A phenylalanine in a loop just beyond a helix marked the site on UPF0102 protein CKL_1410, from Clostridium kluyveri, where a nanobody was placed. All structures and binding effects described here were computed, and none is an experimental finding.

Target sequence: MHSFNKDIGSLGEDIAKNYLNQIGYTVLERNFRCKVGEIDIIGKDGDYICFIEVKSRYGKLYGNPCESVNYPKRLKIYKAANIYMLRKKLFKFNFRFDVIEIIFNTYNDVPSIKLIKDAFQI

Starting nanobody, numbered sequentially along its chain: QVQLVESGGGLVQPGGRLRLSCAASGFTFSRSAMQWYRQSPGTERELVAAINWDGEVLDYGDSVKGRFTISRDNAKTTVYLEMNSLKPEDTATYYCSALANQRFYWGRGTQVTVSS

Folding the sequences together gives this model.
Amino acid sequence: MHSFNKDIGSLGEDIAKNYLNQIGYTVLERNFRCKVGEIDIIGKDGDYICFIEVKSRYGKLYGNPCESVNYPKRLKIYKAANIYMLRKKLFKFNFRFDVIEIIFNTYNDVPSIKLIKDAFQI
Amino acid sequence: QVQLVESGGGLVQPGGRLRLSCAASGFTFSRSAMQWYRQSPGTERELVAAINWDGEVLDYGDSVKGRFTISRDNAKTTVYLEMNSLKPEDTATYYCSALANQRFYWGRGTQVTVSS
């Protein structure tokens, strides 16, 4: 269905991918899904495999605080991360969970980007 | 410090069975995924089986599916691998692995040799 503009979720994921590449991540995969959960972006930052949750929203200029990923979502992300690491044989790496927030505003085309490395642990 | 100690390996004839055990300590076992990997000389380590903290089996390697069963006992902090209908190609060093603290930990391994 294409009766809507590309929503800010999809646009935010594209922006997040490009930003992550710019700051030195290697983006390995997007929208990984398995029976136990799903992951928005999977990247590599040095010796870490990063499982990245993308949050997109409109916000004020001085912004809302980044909403934390709730426990049920964290558990699904953790389970999916385990599957990814095992399937890709990434047993030489440590992994972490990052959150990237894309905050659109109403006065220009330039979103604010807030990356929180190691945003939560299990 | 994390410790994983495998046992139960040995020499067995084709069609035989073995049960491997892995005693774990030094981390929160009840919140950690546990796995068995194996490696033959000249090959890379391959996943044999993986089990989540709640007892849900996450995967079996294609070559062992239907023959091997992973299980865990959280009270004893032990993970098991029941190996049935063993074949010569199952000959390998078997490693217990824990996915804890967002990284992999490894045991020293136990040798399984299937030979007539």

That phenylalanine, the target's Phe91, lay against the binder's Phe104 and Trp106. The binder's CDR1 and CDR2 loops faced the helix, while CDR3 reached a strand at the target's Phe95. Each step introduced mutations into the best design so far and was judged against it.

## Step 1: Position 54

Asp54 to Gln, in CDR2: probably a worse binder, by prediction. The aspartate had only grazed the target's Lys79, and the variant could not be placed with confidence, so the contacts offered no explanation. Asp54 stayed.

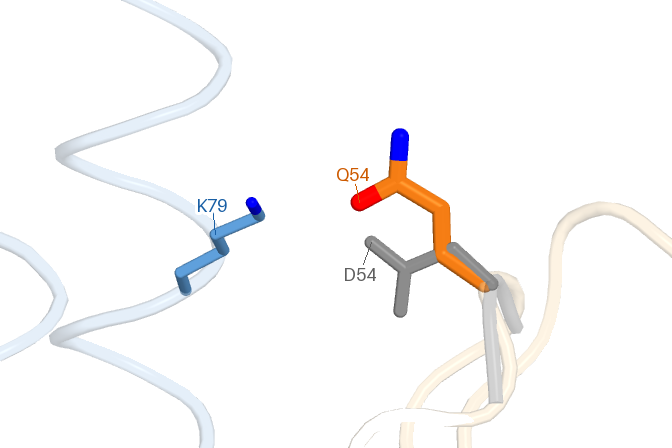
Asp54 to Gln near the target's Lys79, overlaid on the earlier pose, with the old side chain gray, the new one orange and target residues blue. These views use one predicted model apiece and draw its polar contacts as dashes; the text follows the consensus of the predictions, so the two can differ.

## Step 2: Positions 31 and 56

Were Arg31 to Leu and Glu56 to Arg adopted, the target would be held more weakly, the model predicted. In CDR1, a hydrogen bond to the target's Tyr71 gave way to faint contact with Leu75 and Tyr78. In CDR2, Glu56 had brushed the target's Val36, whereas arginine found no steady partner. The binder's Leu58 also left the target's Ile83. Either mutation could have been responsible, and neither was kept.

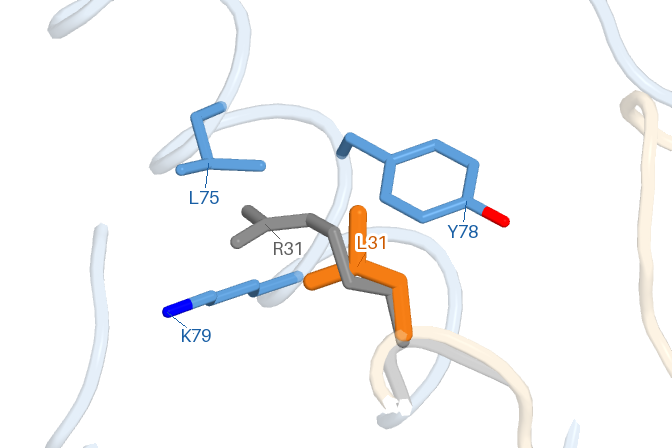
Arg31 to Leu beside the target's Leu75, Tyr78 and Lys79, with the old binder overlaid on the new pose.

## Step 3: Position 52

As a variant of the best design so far, Asn52 to Ile in CDR2 was predicted to be a far stronger binder. Asparagine had skimmed the target's Lys79, and isoleucine only skimmed Lys35 and Leu86. The binder's Trp53 gained packing on the target's Asn82, while Leu58 lost the target's Ile83. These modest changes hardly explained the gain, though a branched, nonpolar side chain may have seated the loop better. The mutation was carried forward.

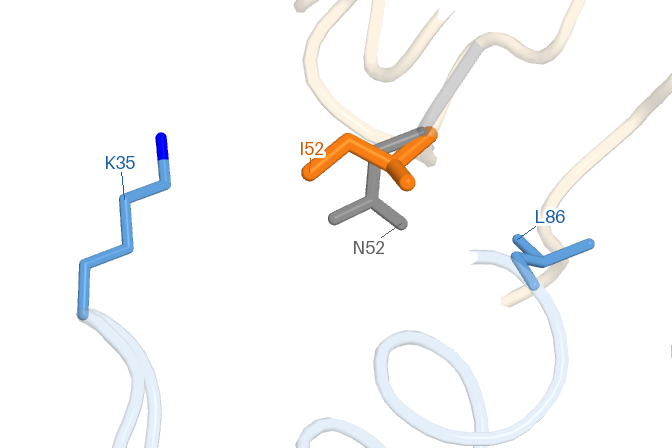
Asn52 to Ile near the target's Lys35 and Leu86, with the old binder overlaid on the new pose.

## Step 4: Position 104

Following Phe104 to Ile in CDR3, predicted binding was much weaker. The ring had covered the target's Met85, Leu86, Leu90 and Phe91, but isoleucine reached only Phe91. The binder's Leu99 lost the target's Phe95 and gained a backbone hydrogen bond to Tyr78. Hydrophobicity without the ring's breadth was apparently insufficient, and Phe104 remained.

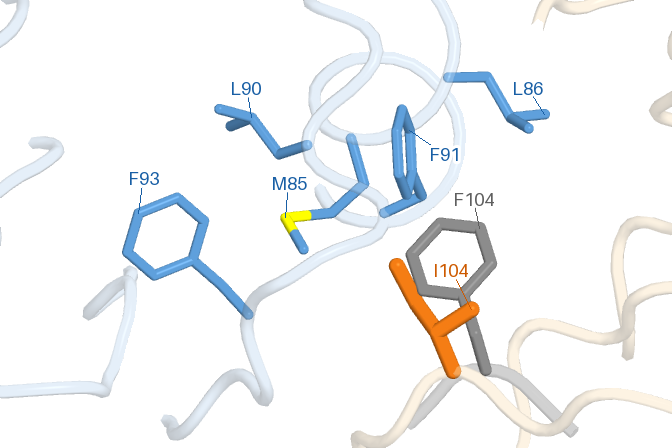
Phe104 to Ile among the target's Met85, Leu86, Leu90 and Phe91.

## Step 5: Positions 54 and 58

In this model, Asp54 to Asn with Leu58 to Glu appeared to leave the nanobody better at binding. Asp54 had by now formed a salt bridge with the target's Lys35, and asparagine made no lasting contact. Position 58, also in CDR2, traded packing on the target's Leu86 for packing on Ile83 and a salt bridge with Arg87. The binder's Ile52 settled on Ile83 too. Glutamate plausibly suited neighbors that were part nonpolar and part positive. Both mutations were retained.

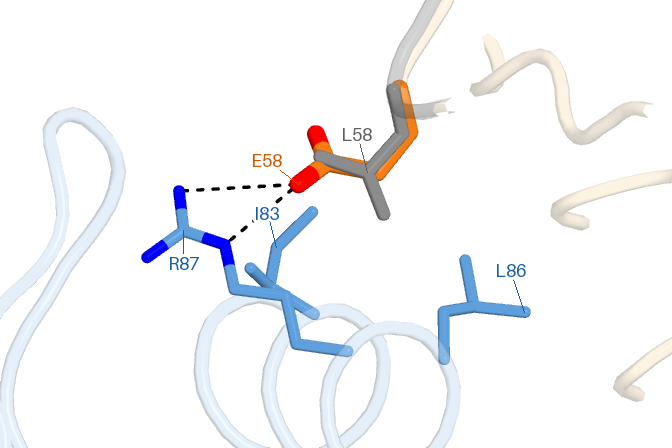
Leu58 to Glu beside the target's Ile83, Leu86 and Arg87.

## Step 6: Positions 52 and 58

Ile52 to Val with Glu58 to Asp: probably a much worse binder, by prediction. Each side chain lost one carbon, and neither packed on the target's Ile83 any longer, although aspartate kept the Arg87 salt bridge. The binder's framework residues Arg45 and Leu47 lost the target's Phe91 and Lys89, respectively. Reach seemed to matter as well as charge, and the pair was dropped.

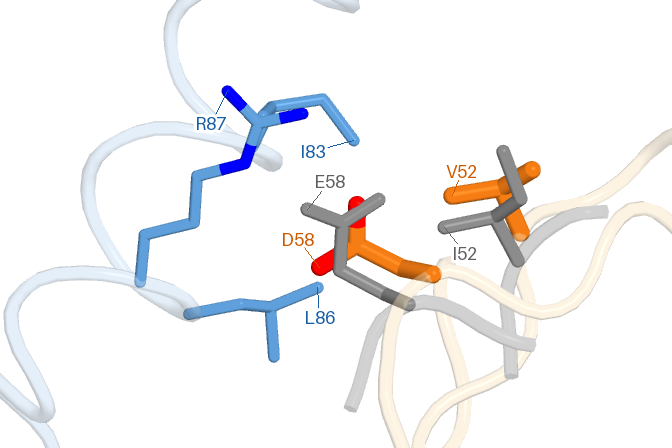
Glu58 to Asp and Ile52 to Val by the target's Ile83, Leu86 and Arg87.

## Step 7: Positions 52 and 58

Were Ile52 to Met and Glu58 to Asp adopted, the predicted hold on the target would be far weaker. Methionine packed on the target's Leu86 instead of Ile83, and aspartate again kept only its salt bridge. The same framework contacts vanished, as did a salt bridge from the binder's Glu56 to the target's Lys35. Aspartate was common to both rejected pairs, but was never tested alone.

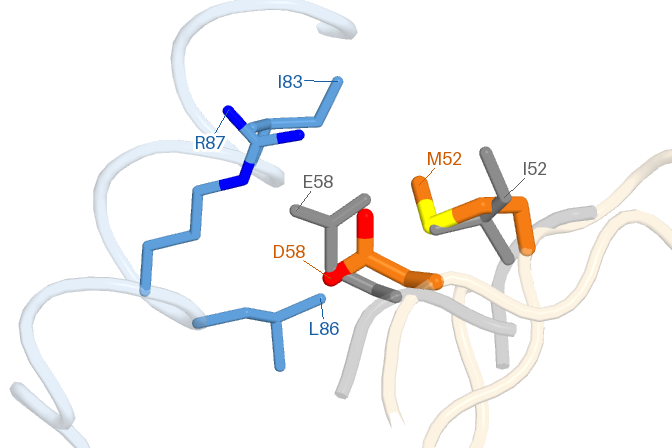
Glu58 to Asp and Ile52 to Met by the target's Ile83, Leu86 and Arg87.

## Step 8: Position 58

As a variant of the best design so far, Glu58 to Leu was a weaker binder in the model. Leucine returned to the target's Leu86, giving up Ile83 and Arg87. The binder's Ile52 and Glu56 also lost their partners, the target's Ile83 and Lys35. This reversion isolated the glutamate and supported its contribution in step 5, so Glu58 stayed.

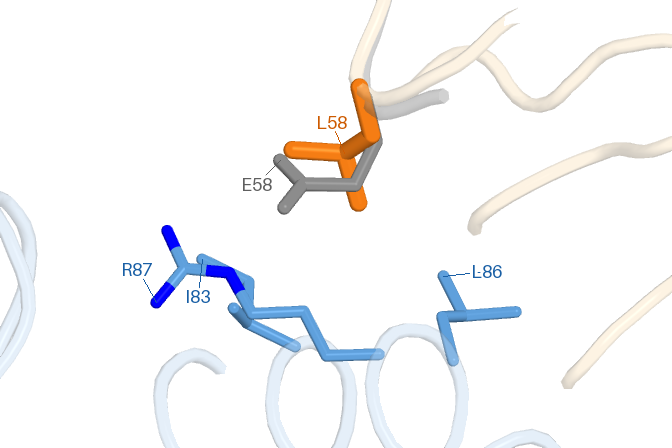
Glu58 to Leu beside the target's Ile83, Leu86 and Arg87.

## Step 9: Positions 58 and 99

Following Glu58 to Tyr and Leu99 to Phe, computed binding weakened greatly. Tyrosine kept the target's Ile83 but lost the salt bridge. In CDR3, leucine had packed on the target's Asn82, Leu86 and Phe95; phenylalanine gave up Leu86 and added Tyr78, Ala81 and Met85. The pose shifted, and the binder's Arg45, Leu47 and Ile52 lost their packing. The added bulk may have displaced the nanobody, and both mutations were discarded.

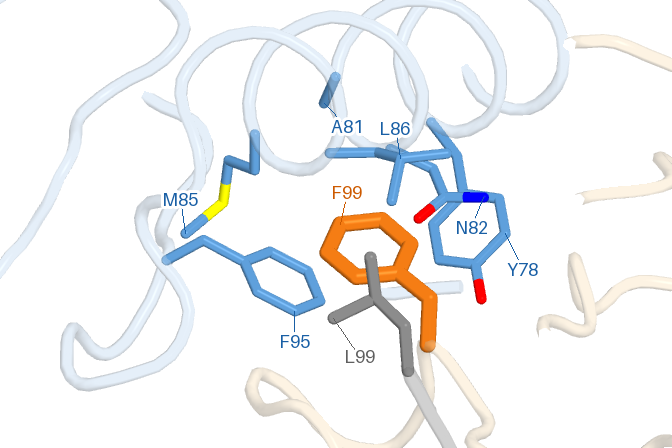
Leu99 to Phe among the target's Tyr78, Ala81, Asn82, Met85, Leu86 and Phe95.

## Step 10: Position 103

In this model, Arg103 to Ile in CDR3 appeared to leave the nanobody much worse at binding. Arginine had lightly touched the target's Asn94 and Phe95. Isoleucine packed on Asn94, while the binder's Leu99 lost the target's Leu86. The contacts did not account for so large an effect. Arg103 was kept.

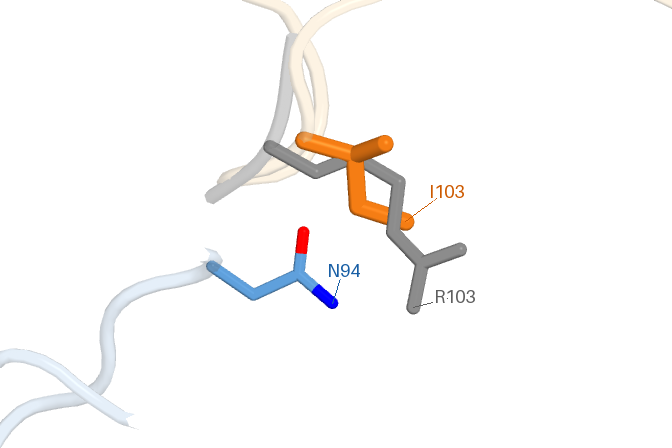
Arg103 to Ile next to the target's Asn94.

## Step 11: Positions 56 and 102

Glu56 to Gln with Gln102 to Val: probably a far worse binder, by prediction. Neutralizing position 56 removed the salt bridge to the target's Lys35. In CDR3, valine preserved the backbone pairing with the target's Phe95 and the packing on Phe95 and Phe97, but lacked glutamine's side-chain hydrogen bond to the Phe95 backbone. Either polar loss could have mattered, and the pair was rejected.

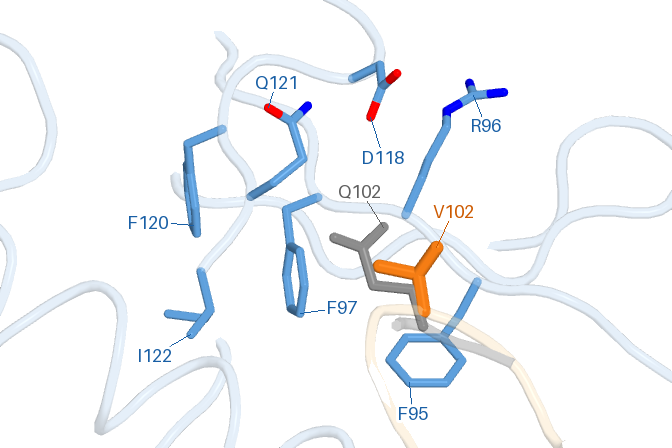
Gln102 to Val against the target's Phe95, Arg96 and Phe97.

## Step 12: Positions 53 and 101

Were Trp53 to Phe and Asn101 to Asp adopted, the target would be expected to be held much more weakly. In CDR2, phenylalanine kept tryptophan's contacts with the target's Lys79 and Asn82 and added Tyr78. In CDR3, aspartate lost asparagine's glancing contact with Tyr78. The binder's Arg45, Leu47 and Ile52 all lost packing, suggesting poorer seating overall. Neither mutation was kept.

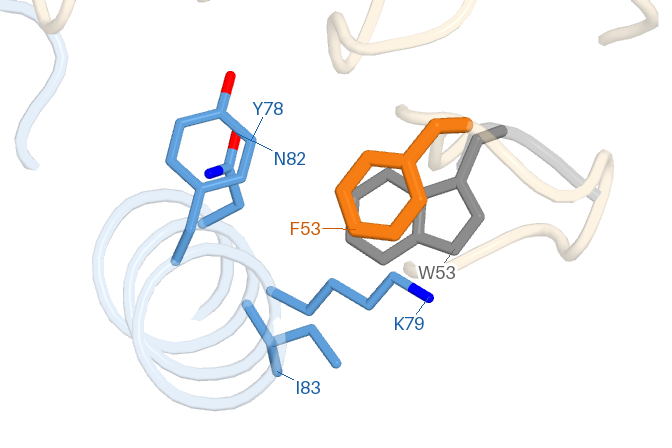
Trp53 to Phe beside the target's Tyr78, Lys79, Asn82 and Ile83.

## Step 13: Positions 53 and 58

As a variant of the best design so far, Trp53 to Ser with Glu58 to Leu was a far weaker predicted binder. Serine made no steady contact where tryptophan had covered the target's Lys79 and Asn82. Leucine packed on the target's Ile83, Leu86 and Arg87 without a salt bridge, and the binder's Leu47 and Asp59 both lost the target's Lys89. Leucine alone had cost less in step 8, which implicated the missing ring. The pair was set aside.

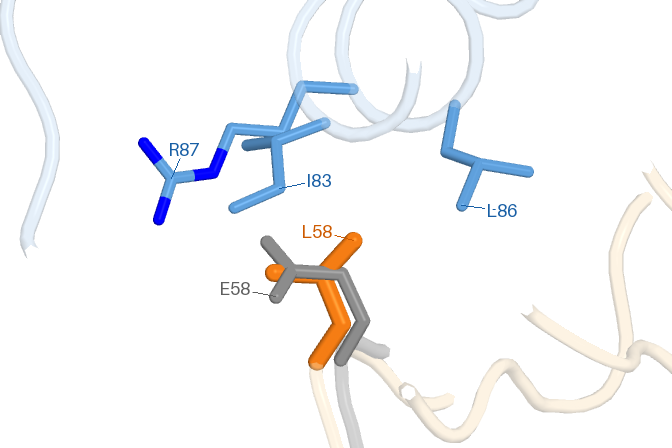
Glu58 to Leu against the target's Ile83, Leu86 and Arg87.

## Step 14: Positions 33 and 102

Following Ala33 to Met and Gln102 to Pro, modelled binding was weaker. In CDR1, methionine packed on the target's Asn82, Ile83 and Leu86, where alanine had made little contact. Proline kept a backbone hydrogen bond with the target's Phe95, but lost the side-chain bond and packed on Asn94 instead of Phe95 and Phe97. The binder's Arg45, Leu47 and Ile52 again lost packing. The new helix contacts apparently could not compensate, and neither mutation survived.

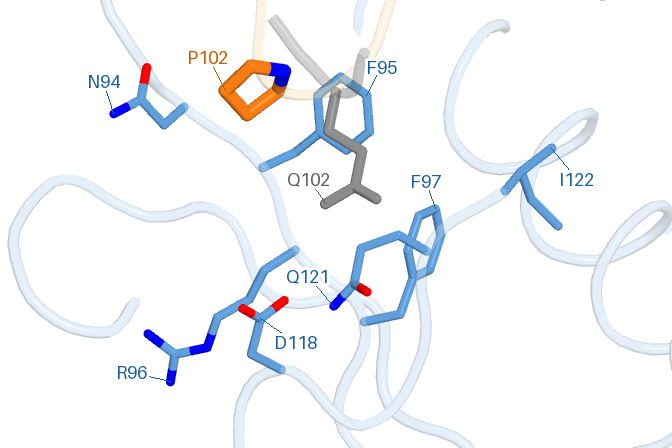
Gln102 to Pro near the target's Asn94, Phe95 and Phe97.

## Step 15: Positions 50 and 104

In this model, Ala50 to Met with Phe104 to Gln appeared to leave the nanobody far worse at binding. Ala50, in CDR2, had just touched the target's Leu86, and Phe104 had covered Met85, Leu90 and Phe91. No reliable pose emerged. A polar amide probably suited that oily patch poorly, though methionine may also have crowded the helix. Both were dropped.

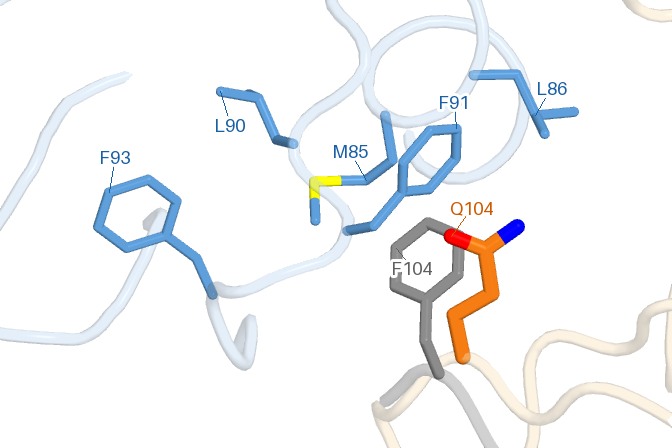
Phe104 to Gln by the target's Met85, Leu86, Leu90 and Phe91.

## Step 16: Position 35

Gln35 to Leu, in CDR1: probably a worse binder, by prediction. Leucine kept glutamine's packing on the target's Leu86 and added Phe91. However, the binder's Leu47 moved from the target's Lys89 to Phe91, while the binder's Arg45 and Leu99 lost Phe91 and Leu86, respectively. The local gain may have disturbed its neighbors, and Gln35 remained.

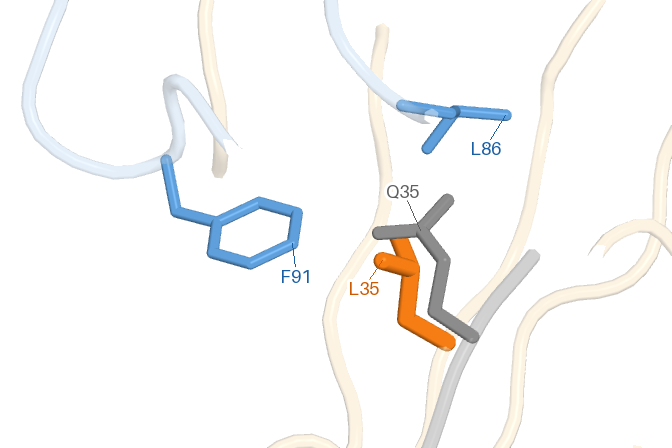
Gln35 to Leu against the target's Leu86 and Phe91.

## Step 17: Positions 31 and 99

Were Arg31 to Met and Leu99 to Ile adopted, the target would be held more tightly, the model predicted. Methionine, like arginine by this stage, only brushed the target's Tyr71, Tyr78 and Ile122, adding a light touch on Leu75. Isoleucine kept leucine's packing on the target's Asn82, Leu86 and Phe95. Such similar contacts neither explained the gain nor singled out a mutation. Both were carried forward.

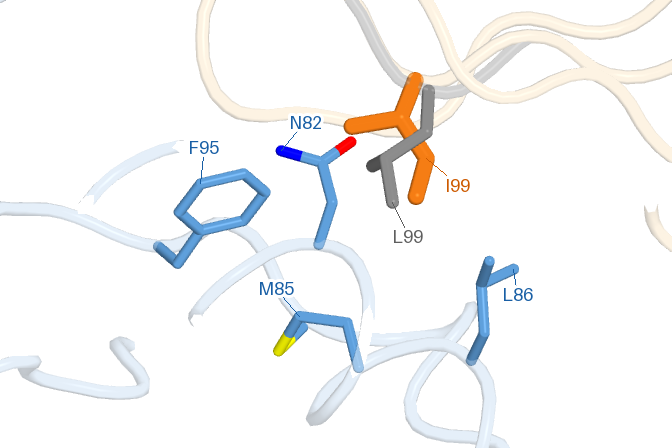
Leu99 to Ile among the target's Asn82, Met85, Leu86 and Phe95.

## Step 18: Positions 33 and 104

As a variant of the best design so far, Ala33 to Ser with Phe104 to Arg was computed to bind far more weakly. Serine grazed the target's Asn82 and Leu86, as alanine had. Arginine packed on the target's Phe91 and hydrogen-bonded to its backbone, but abandoned Met85 and Leu90. The binder's Trp53 and Ile99 both lost the target's Asn82. A hydrogen bond seemed a poor exchange for nonpolar coverage, and the pair was discarded.

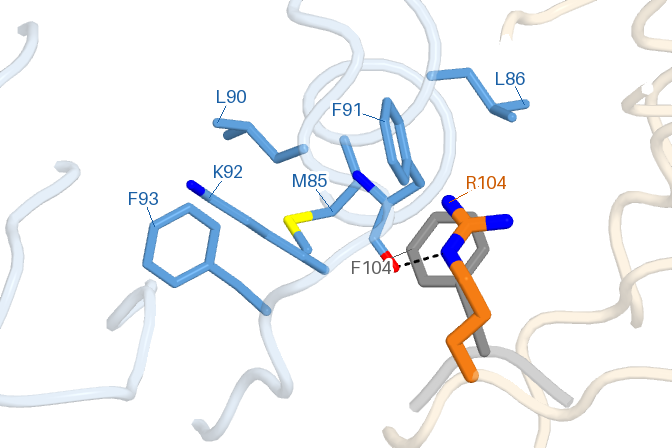
Phe104 to Arg by the target's Met85, Leu86, Leu90 and Phe91.

## Step 19: Position 104

Following Phe104 to Met, predicted binding fell sharply. Methionine retained the target's Phe91 but not Met85 or Leu90, and the binder's Arg45 and Ala50 lost the target's Phe91 and Leu86, respectively. A flexible chain apparently replaced the flat ring no better than a branched one had. Phe104 stayed.

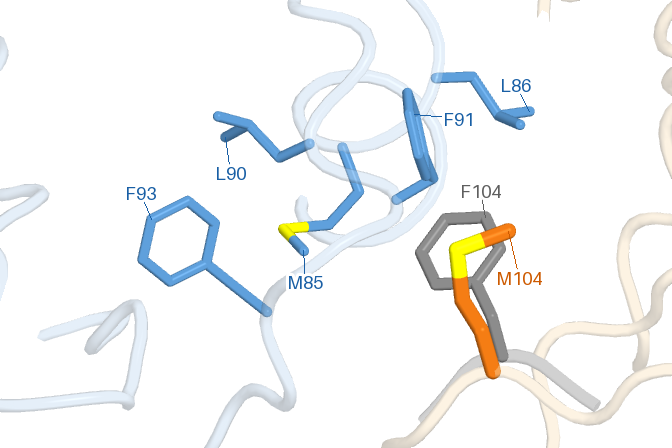
Phe104 to Met among the target's Met85, Leu86, Leu90 and Phe91.

## What the target wanted

The best design overall came from step 17 and carried Met31, Ile52, Asn54, Glu58 and Ile99. It was predicted to bind far better than the starting nanobody, with a confidently modelled interface.

Final nanobody: QVQLVESGGGLVQPGGRLRLSCAASGFTFSMSAMQWYRQSPGTERELVAAIIWNGEVEDYGDSVKGRFTISRDNAKTTVYLEMNSLKPEDTATYYCSAIANQRFYWGRGTQVTVSS

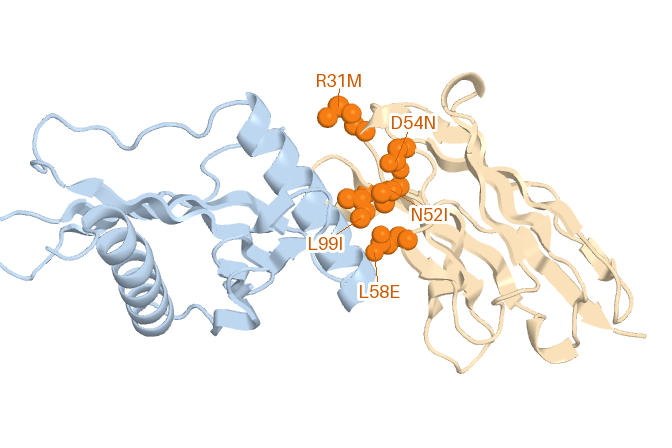
The final complex, with the target pale blue, the binder pale orange and side chains that differ from the start as orange spheres.

The predictions favored phenylalanine at binder position 104, spanning the target's Met85, Leu90 and Phe91, with the framework's Tyr37, Arg45 and Trp106 also packed on Phe91. Along the helix, they favored isoleucine at 52 against the target's Ile83, tryptophan at 53 over Lys79 and Asn82, and a medium aliphatic side chain at 99 between Asn82, Leu86 and Phe95.

Among polar residues, the predictions favored glutamate at binder position 58, long enough to meet both Ile83 and Arg87 of the target, and retention of Gln35 and Arg103. Glu56 opposite the target's Lys35 and Gln102 against the Phe95 backbone also looked worth keeping, though neither was tested alone. The changes to avoid were removing the ring at 104 or 53, shortening or neutralizing the acid at 58, and adding local contacts at the expense of packing elsewhere.